Designing a minibinder against a membrane-anchored ubiquitin-fold protein

The binder covers a patch of strands and adjoining loops on the target, a membrane-anchored ubiquitin-fold protein from Streptophytina. This surface mixes hydrophobic and charged side chains and runs out into a proline-rich stretch. Every structure and outcome here is a computational prediction, and none comes from an assay.

Target sequence: MTGNQEQFEIKFRLTDGSDIGPKSFPAATSIATLKESILAQWPKDKENVPRTIKDLKLISAGKILENNKTVGECQSQSPLCDTPGTVTTMHVVVQPPTTDKDKKAANDAAHHKCGCVIL

Starting binder, with 71 residues and three helices: GILAKMSDRWMEDLARDAASASEARQAFTLIYESLLEAAKGNPDILREIRSEGLDYFNRADNIIRRVFPNQ

Predicted structure:
């Protein structure tokens, strides 16, 4: 446990082409923690500002990263061409806003729509 | 909407990060499916994502052909 703190430089690329970071994270850092860091640094003047980590997906090496994995696990489980001293880029997707608080309105829409696939 | 606002630079960098054309294609597909899943409770957003899907996948295919020229 002591002294085993490999650091990863990570840059988060947003869909408009801009970046957050780069910032250094220990290998033991969870993907959930990366998402928290992104939320804390999110430019407030952009559209579709994420509110919680469930509003974010991170992609690295063509794979969507799971919240309960660590940076080290993601790097070792993916065949990344990662050379020492390089910055890893993770691609960020902001999920559409949920309207779970408007579940009544969504239910009415489904009730009025002859979706038929439900039945 | 969300797909149309994805820059070509972002999509190209995502494809270059993949190990193959097949993996890049899978990533673009997983992203699309993830957005559809997240939009299930909002029919207007769901319709918008679907309406942008053809252009999104055409852009992805063009990028993949450029990044992985042997496909």
């Amino acid at each position: 446990m002591t002294g085993n703190q490999e650091q990863f430089e990570i840059k988060f690329r947003l869909t408009d082409g801009s970046d957050i970071g780069p910032k250094s994270f220990p290998a033991a850092t969870s993907i959930a923690t990366l998402k928290e860091s992104i939320l804390a640094q999110w430019p407030k003047d952009k559209e579709n500002v994420p509110r919680t980590i469930k509003d974010l997906k991170l992609i690295s090496a063509g794979k969507i990263l799971e919240n309960n994995k660590t940076v080290g696990e993601c790097q070792s489980q993916s065949p990344l061409c990662d050379t020492p001293g390089t910055v890893t880029t993770m691609h960020v997707v902001v999920q559409p806003p949920t309207t779970d608080k408007d579940k009544k309105a969504a239910n009415d829409a489904a009730h009025h729509k002859c979706g038929c696939v439900i039945l | 909407g969300i797909l149309a606002k994805m820059s070509d630079r972002w999509m190209e960098d995502l494809a270059r990060d993949a190990a193959s054309a097949s993996e890049a294609r899978q990533a673009f597909t997983l992203i699309y499916e993830s957005l559809l899943e997240a939009a299930k409770g909002n029919p207007d957003i769901l319709r918008e994502i679907r309406s942008e899907g053809l252009d999104y996948f055409n852009r992805a295919d063009n990028i993949i052909r450029r990044v992985f020229p042997n496909q």

Each candidate adds mutations to the parent sequence, the best design so far, and is compared with it. Residues belong to the binder unless marked as the target's.

What does K5->Y/D13->S do, in the opening loop and helix 1?

Prediction: The candidate binds better and becomes the parent sequence. Position 5 trades a salt bridge with target E47 for a backbone hydrogen bond to target T15. D13 paired with target R13, whereas the small serine hydrogen-bonds to both R13 and H91 of the target and rests against that histidine. Either mutation could account for the gain.

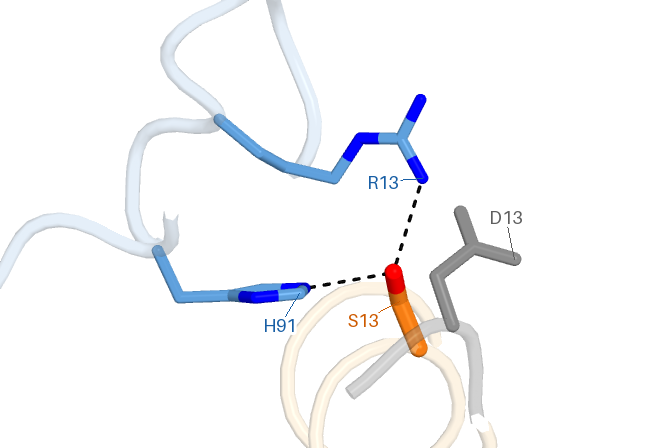
D13->S beside target R13 and H91, with the old side chain gray, the new one orange and target residues blue. Throughout, dashed lines are the polar contacts of just the one model drawn; the description keeps to bonds found in a majority of the models.

How does S13->P/L35->V, in helices 1 and 2, compare?

Prediction: Binding is greatly reduced. Proline cannot make the serine's hydrogen bonds and tends to distort helices, while residue 35 moves from target Q95 to P96. The binder shifts, and L14 and D17 also lose their hydrogen bonds to the target.

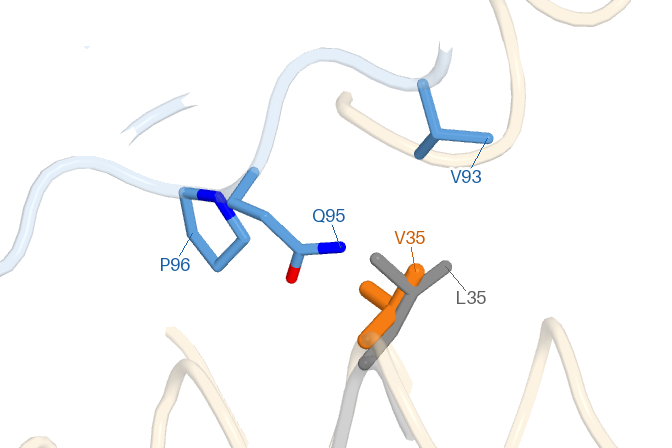
L35->V near target V93, Q95 and P96, with the old binder overlaid on the new pose.

What follows from S13->D/A38->G/I45->L, one mutation in each helix?

Prediction: This candidate binds far worse. Aspartate restores the salt bridge with target R13 but loses target H91. A38 and I45 both lay against target P96, and their replacements only graze nearby residues. The binder moves, perhaps because that nonpolar support is gone.

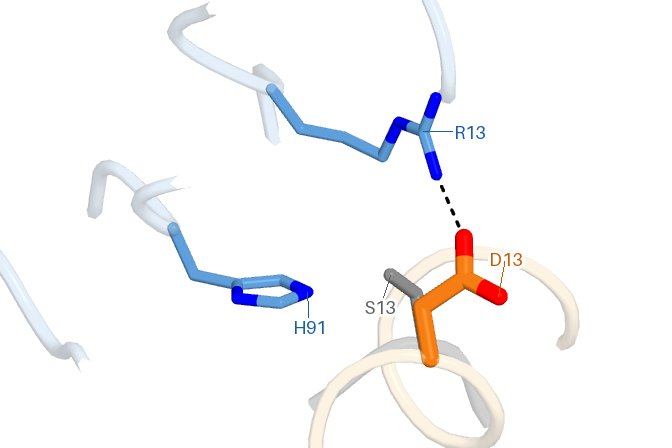
S13->D beside target R13 and H91.

What about S7->A/D17->T/L35->Q, in the opening loop and helices 1 and 2?

Prediction: Binding is reduced. Alanine keeps the backbone pairing with target T15 but lacks the hydroxyl for serine's additional bond. Threonine loses D17's hydrogen bond to the backbone of target A61, and residue 35 leaves target Q95 for P96. New hydrogen bonds from R9 and W10 apparently do not compensate.

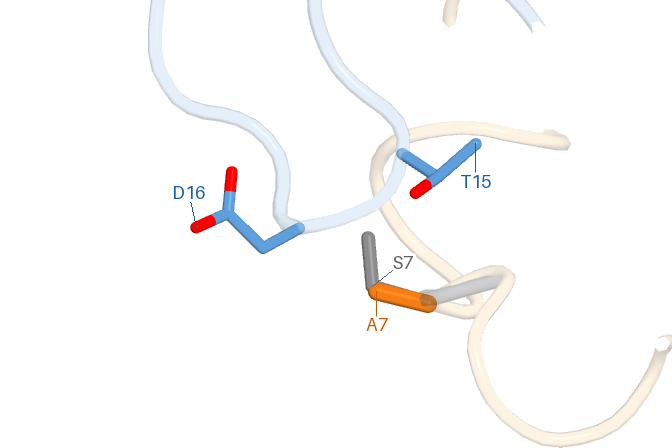
S7->A near target T15 and D16, with the old binder superimposed on the new pose.

How does W10->F/S13->D/S22->L, in helices 1 and 2, fare?

Prediction: It binds much worse. W10 lay among target R13, L14, T15, H91 and V93, but in the shifted pose F10 only brushes target I59. D13 finds no lasting partner, and position 22 has none before or after. Helix 1 loses key contacts, though no single mutation can be blamed.

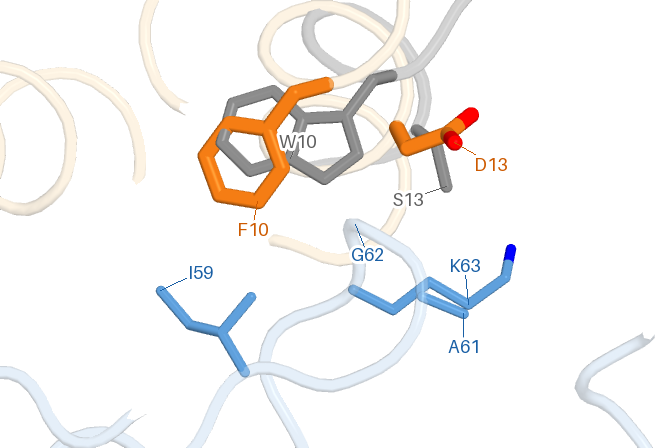
W10->F/S13->D with target I59, A61, G62 and K63, the old binder laid over the new pose.

What happens with L14->N/S34->E, in helices 1 and 2?

Prediction: Binding drops sharply. L14 lay against target I59 and H91, while the polar asparagine keeps only the histidine and loses the backbone hydrogen bond to it. The binder shifts and S13 also leaves target H91. A new salt bridge from E34 to target K57 seems a poor exchange.

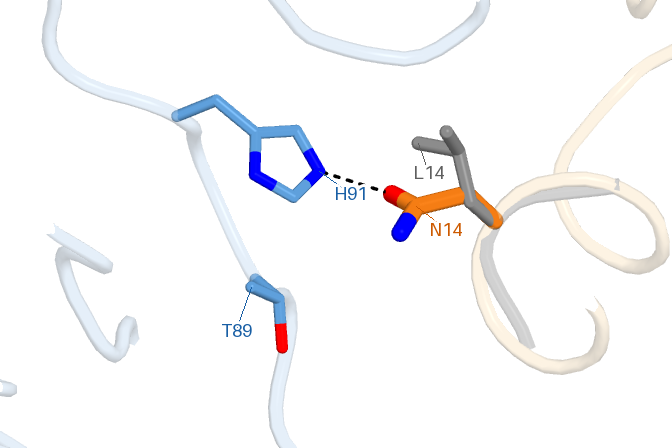
L14->N near target T89 and H91, with the old binder overlaid on the new pose.

What is the effect of Y5->W/A39->I/P43->E, spanning the opening loop and helices 2 and 3?

Prediction: The candidate binds far worse. W5 keeps the backbone bond to target T15 and adds packing on target N48 and P97. Residue 39 still meets target P96, and residue 43 stays off the interface. These contacts do not explain the loss.

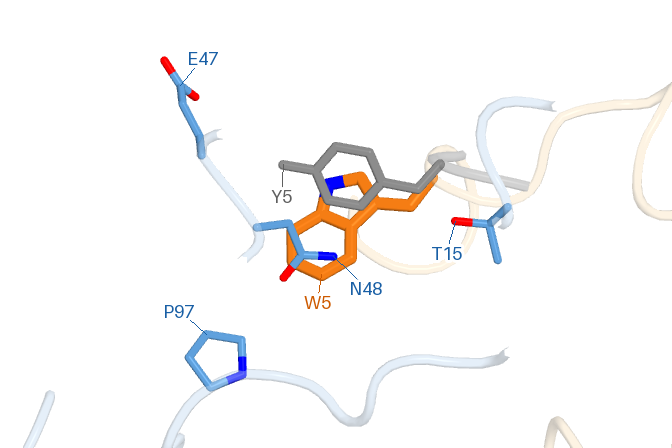
Y5->W among target T15, E47, N48 and P97.

How does the binder respond to A18->H/I31->W, in the loop after helix 1 and in helix 2?

Prediction: Binding is greatly reduced, and no reliable pose emerges. A18 only skimmed target A61 and G62, while I31 sat against target I59. Both replacements are much larger, so crowding is plausible but uncertain.

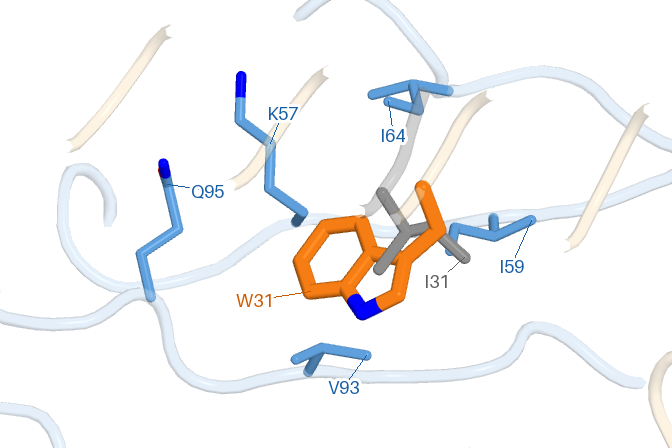
I31->W with target K57, I59, I64, V93 and Q95.

What does Y5->F/L14->D/E23->R do, in the opening loop and helices 1 and 2?

Prediction: It binds much worse, with no dependable placement on the target. Y5 bonded through its backbone and E23 scarcely reached the target. The likeliest culprit is D14, which puts a charge where leucine covered the hydrophobic target I59.

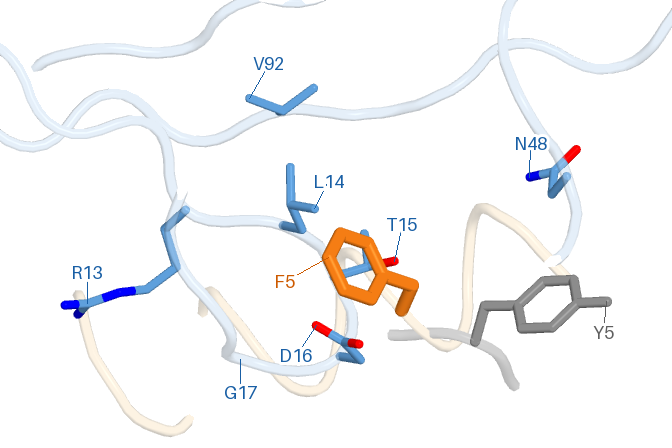
Y5->F near target T15, D16 and N48, with the variant laid onto the earlier design's pose.

How does D17->E/S34->T/A39->M, in helices 1 and 2, compare?

Prediction: Binding is reduced. E17 keeps the bond to target A61 and reaches target H91, T34 meets target K57 and I64, and M39 stays on target P96. A38 loses its own contact with that proline, which may matter, but the added contacts leave the decline hard to explain.

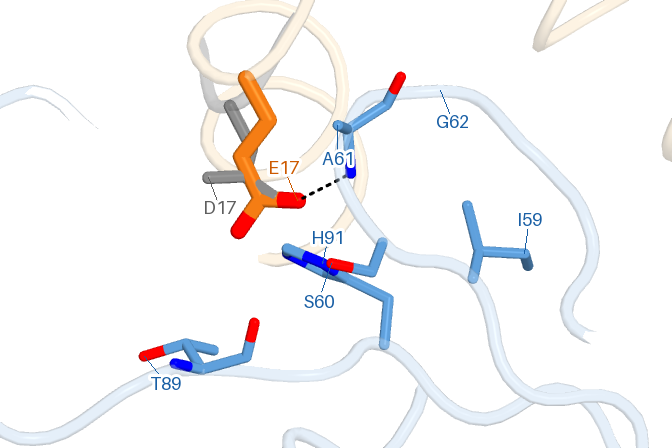
D17->E near target I59, A61, G62 and H91.

What comes of L35->E/D44->V/I45->L, in helices 2 and 3?

Prediction: This candidate binds far worse. Residue 35 gives up packing on target Q95 for a salt bridge with target K57. L45 keeps target P96 but loses P97, and residue 44 has no stable contact either way. Charge pairing may be a poor substitute for close packing here.

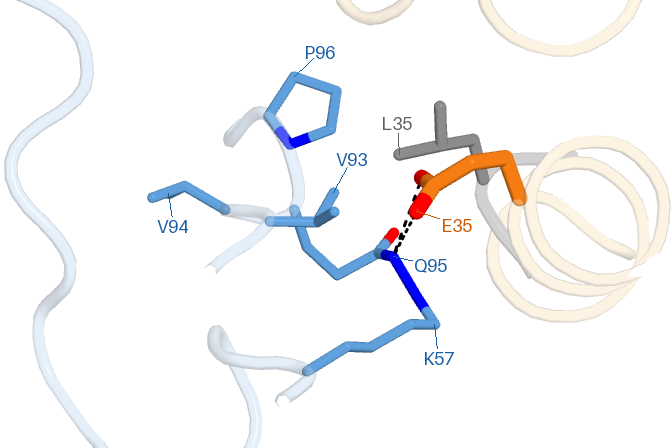
L35->E with target K57, V93, Q95 and P96.

What about R9->F/S13->D, both in helix 1?

Prediction: Binding is essentially unchanged, and the parent sequence stays. Phenylalanine removes a positive charge near target R13 and packs against it, but gives up R9's hydrogen bond to target G17. D13 pairs with that same arginine and this time also bonds to target H91. Aspartate thus seems tolerable when the histidine contact survives.

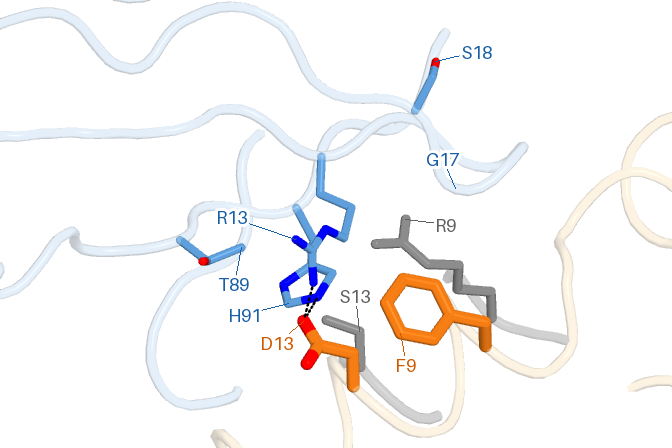
R9->F/S13->D near target R13, G17 and H91.

How does S7->H/A27->H, in the opening loop and helix 2, fare?

Prediction: Binding falls steeply. H7 keeps the backbone pairing with target T15 but loses serine's additional bond, and H27 still touches target G62. The binder shifts and L14 leaves target I59, suggesting that the bulkier rings pry the surfaces apart.

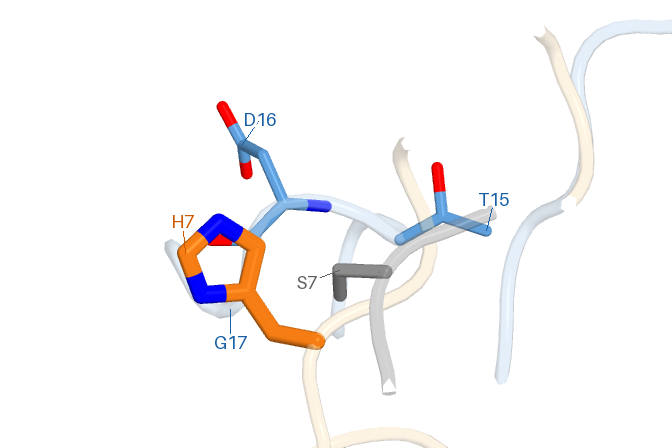
S7->H beside target T15, D16 and G17.

What happens with R9->W/E23->N/A39->V, in helices 1 and 2?

Prediction: It binds far worse, and its pose is too uncertain to read new contacts from. In the parent sequence, R9 bonded to target G17 and A39 touched target P96. Extra bulk at either site could interfere, but the cause remains open.

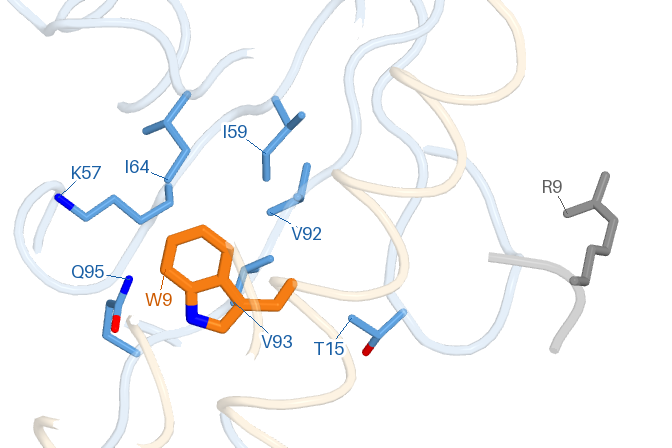
R9->W with target residues including T15, I59 and V93, the variant placed on the earlier design's pose.

What is the effect of L14->A/A27->V, in helices 1 and 2?

Prediction: The candidate binds worse. Alanine keeps the contacts with target H91 but no longer reaches target I59. V27, previously touching only target G62 as alanine, now meets that isoleucine, as does W10, while R9 loses target G17. The neighbours may only partly fill the space leucine leaves.

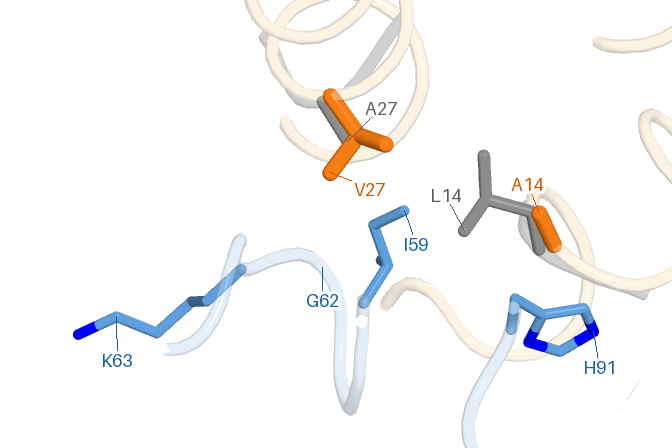
L14->A/A27->V around target I59, G62 and H91.

What does Y5->R/W10->F/L30->Y do, in the opening loop and helices 1 and 2?

Prediction: Binding is improved, and this candidate becomes the parent sequence. R5 loses the bond to target T15 and makes only glancing contact. F10 gives up tryptophan's hydrogen bond to target R13 but keeps its packing partners and adds target V92. Y30 lies against target K57 and I64, where leucine hardly reached. R9 also gains a salt bridge with target D19.

Better aromatic packing is a plausible cause, though no mutation is isolated. The earlier candidate with F10 carried different companions, so its loss does not rule out phenylalanine.

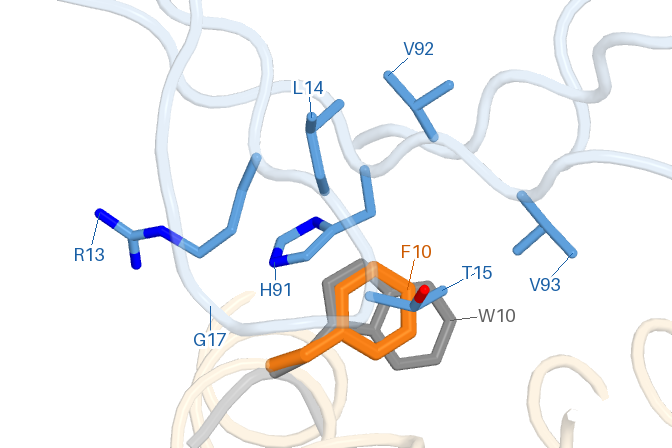
W10->F among target R13, L14, T15, H91, V92 and V93.

How does R9->E/A38->K/I45->M, one mutation in each helix, compare?

Prediction: Binding is reduced. E9 loses the arginine's links to target G17 and D19 and finds no replacement. K38 keeps alanine's packing and adds a salt bridge with target D55, while M45 stays on target P96. Losing R9's contacts may outweigh relieving its repulsion with target R13.

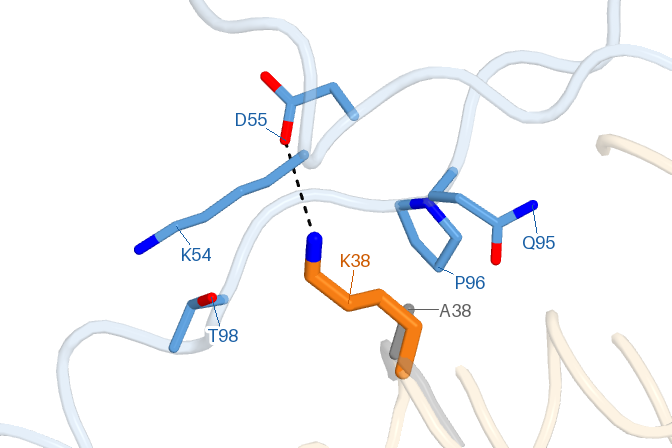
A38->K near target D55, Q95 and P96.

The best design overall carries K5->R/W10->F/D13->S/L30->Y relative to the start. It is predicted to bind far better than the starting binder, with a confidently modelled interface.

Final sequence: GILARMSDRFMESLARDAASASEARQAFTYIYESLLEAAKGNPDILREIRSEGLDYFNRADNIIRRVFPNQ

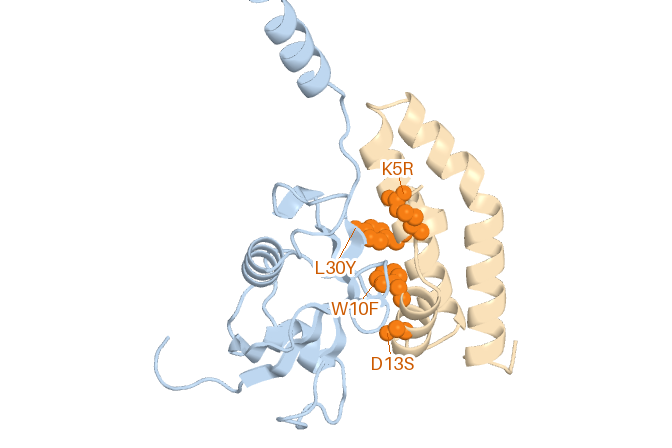
The final complex, with the target pale blue, the binder pale orange and side chains that differ from the start as orange spheres.

For this target, the predictions favor a hydrophobic centre: an aromatic ring at position 10 against target H91, V92 and V93, with L14 and I31 covering target I59. Beside it, they favor Y30 over target K57 and I64, and nonpolar L35, A38 and I45 along target Q95 and P96.

Around that centre, they favor S7 bonding to the backbone of target T15, a small polar residue at 13 that reaches target H91, and D17 bonding to target A61. In the final model, R9 and E23 pair with target D19 and K63.

They disfavor proline at 13, a polar or shortened side chain at 14, extra bulk at 7, 27, 31 or 39, and salt bridges gained at the expense of packing. Because every candidate combines mutations, these preferences are inferences from patterns.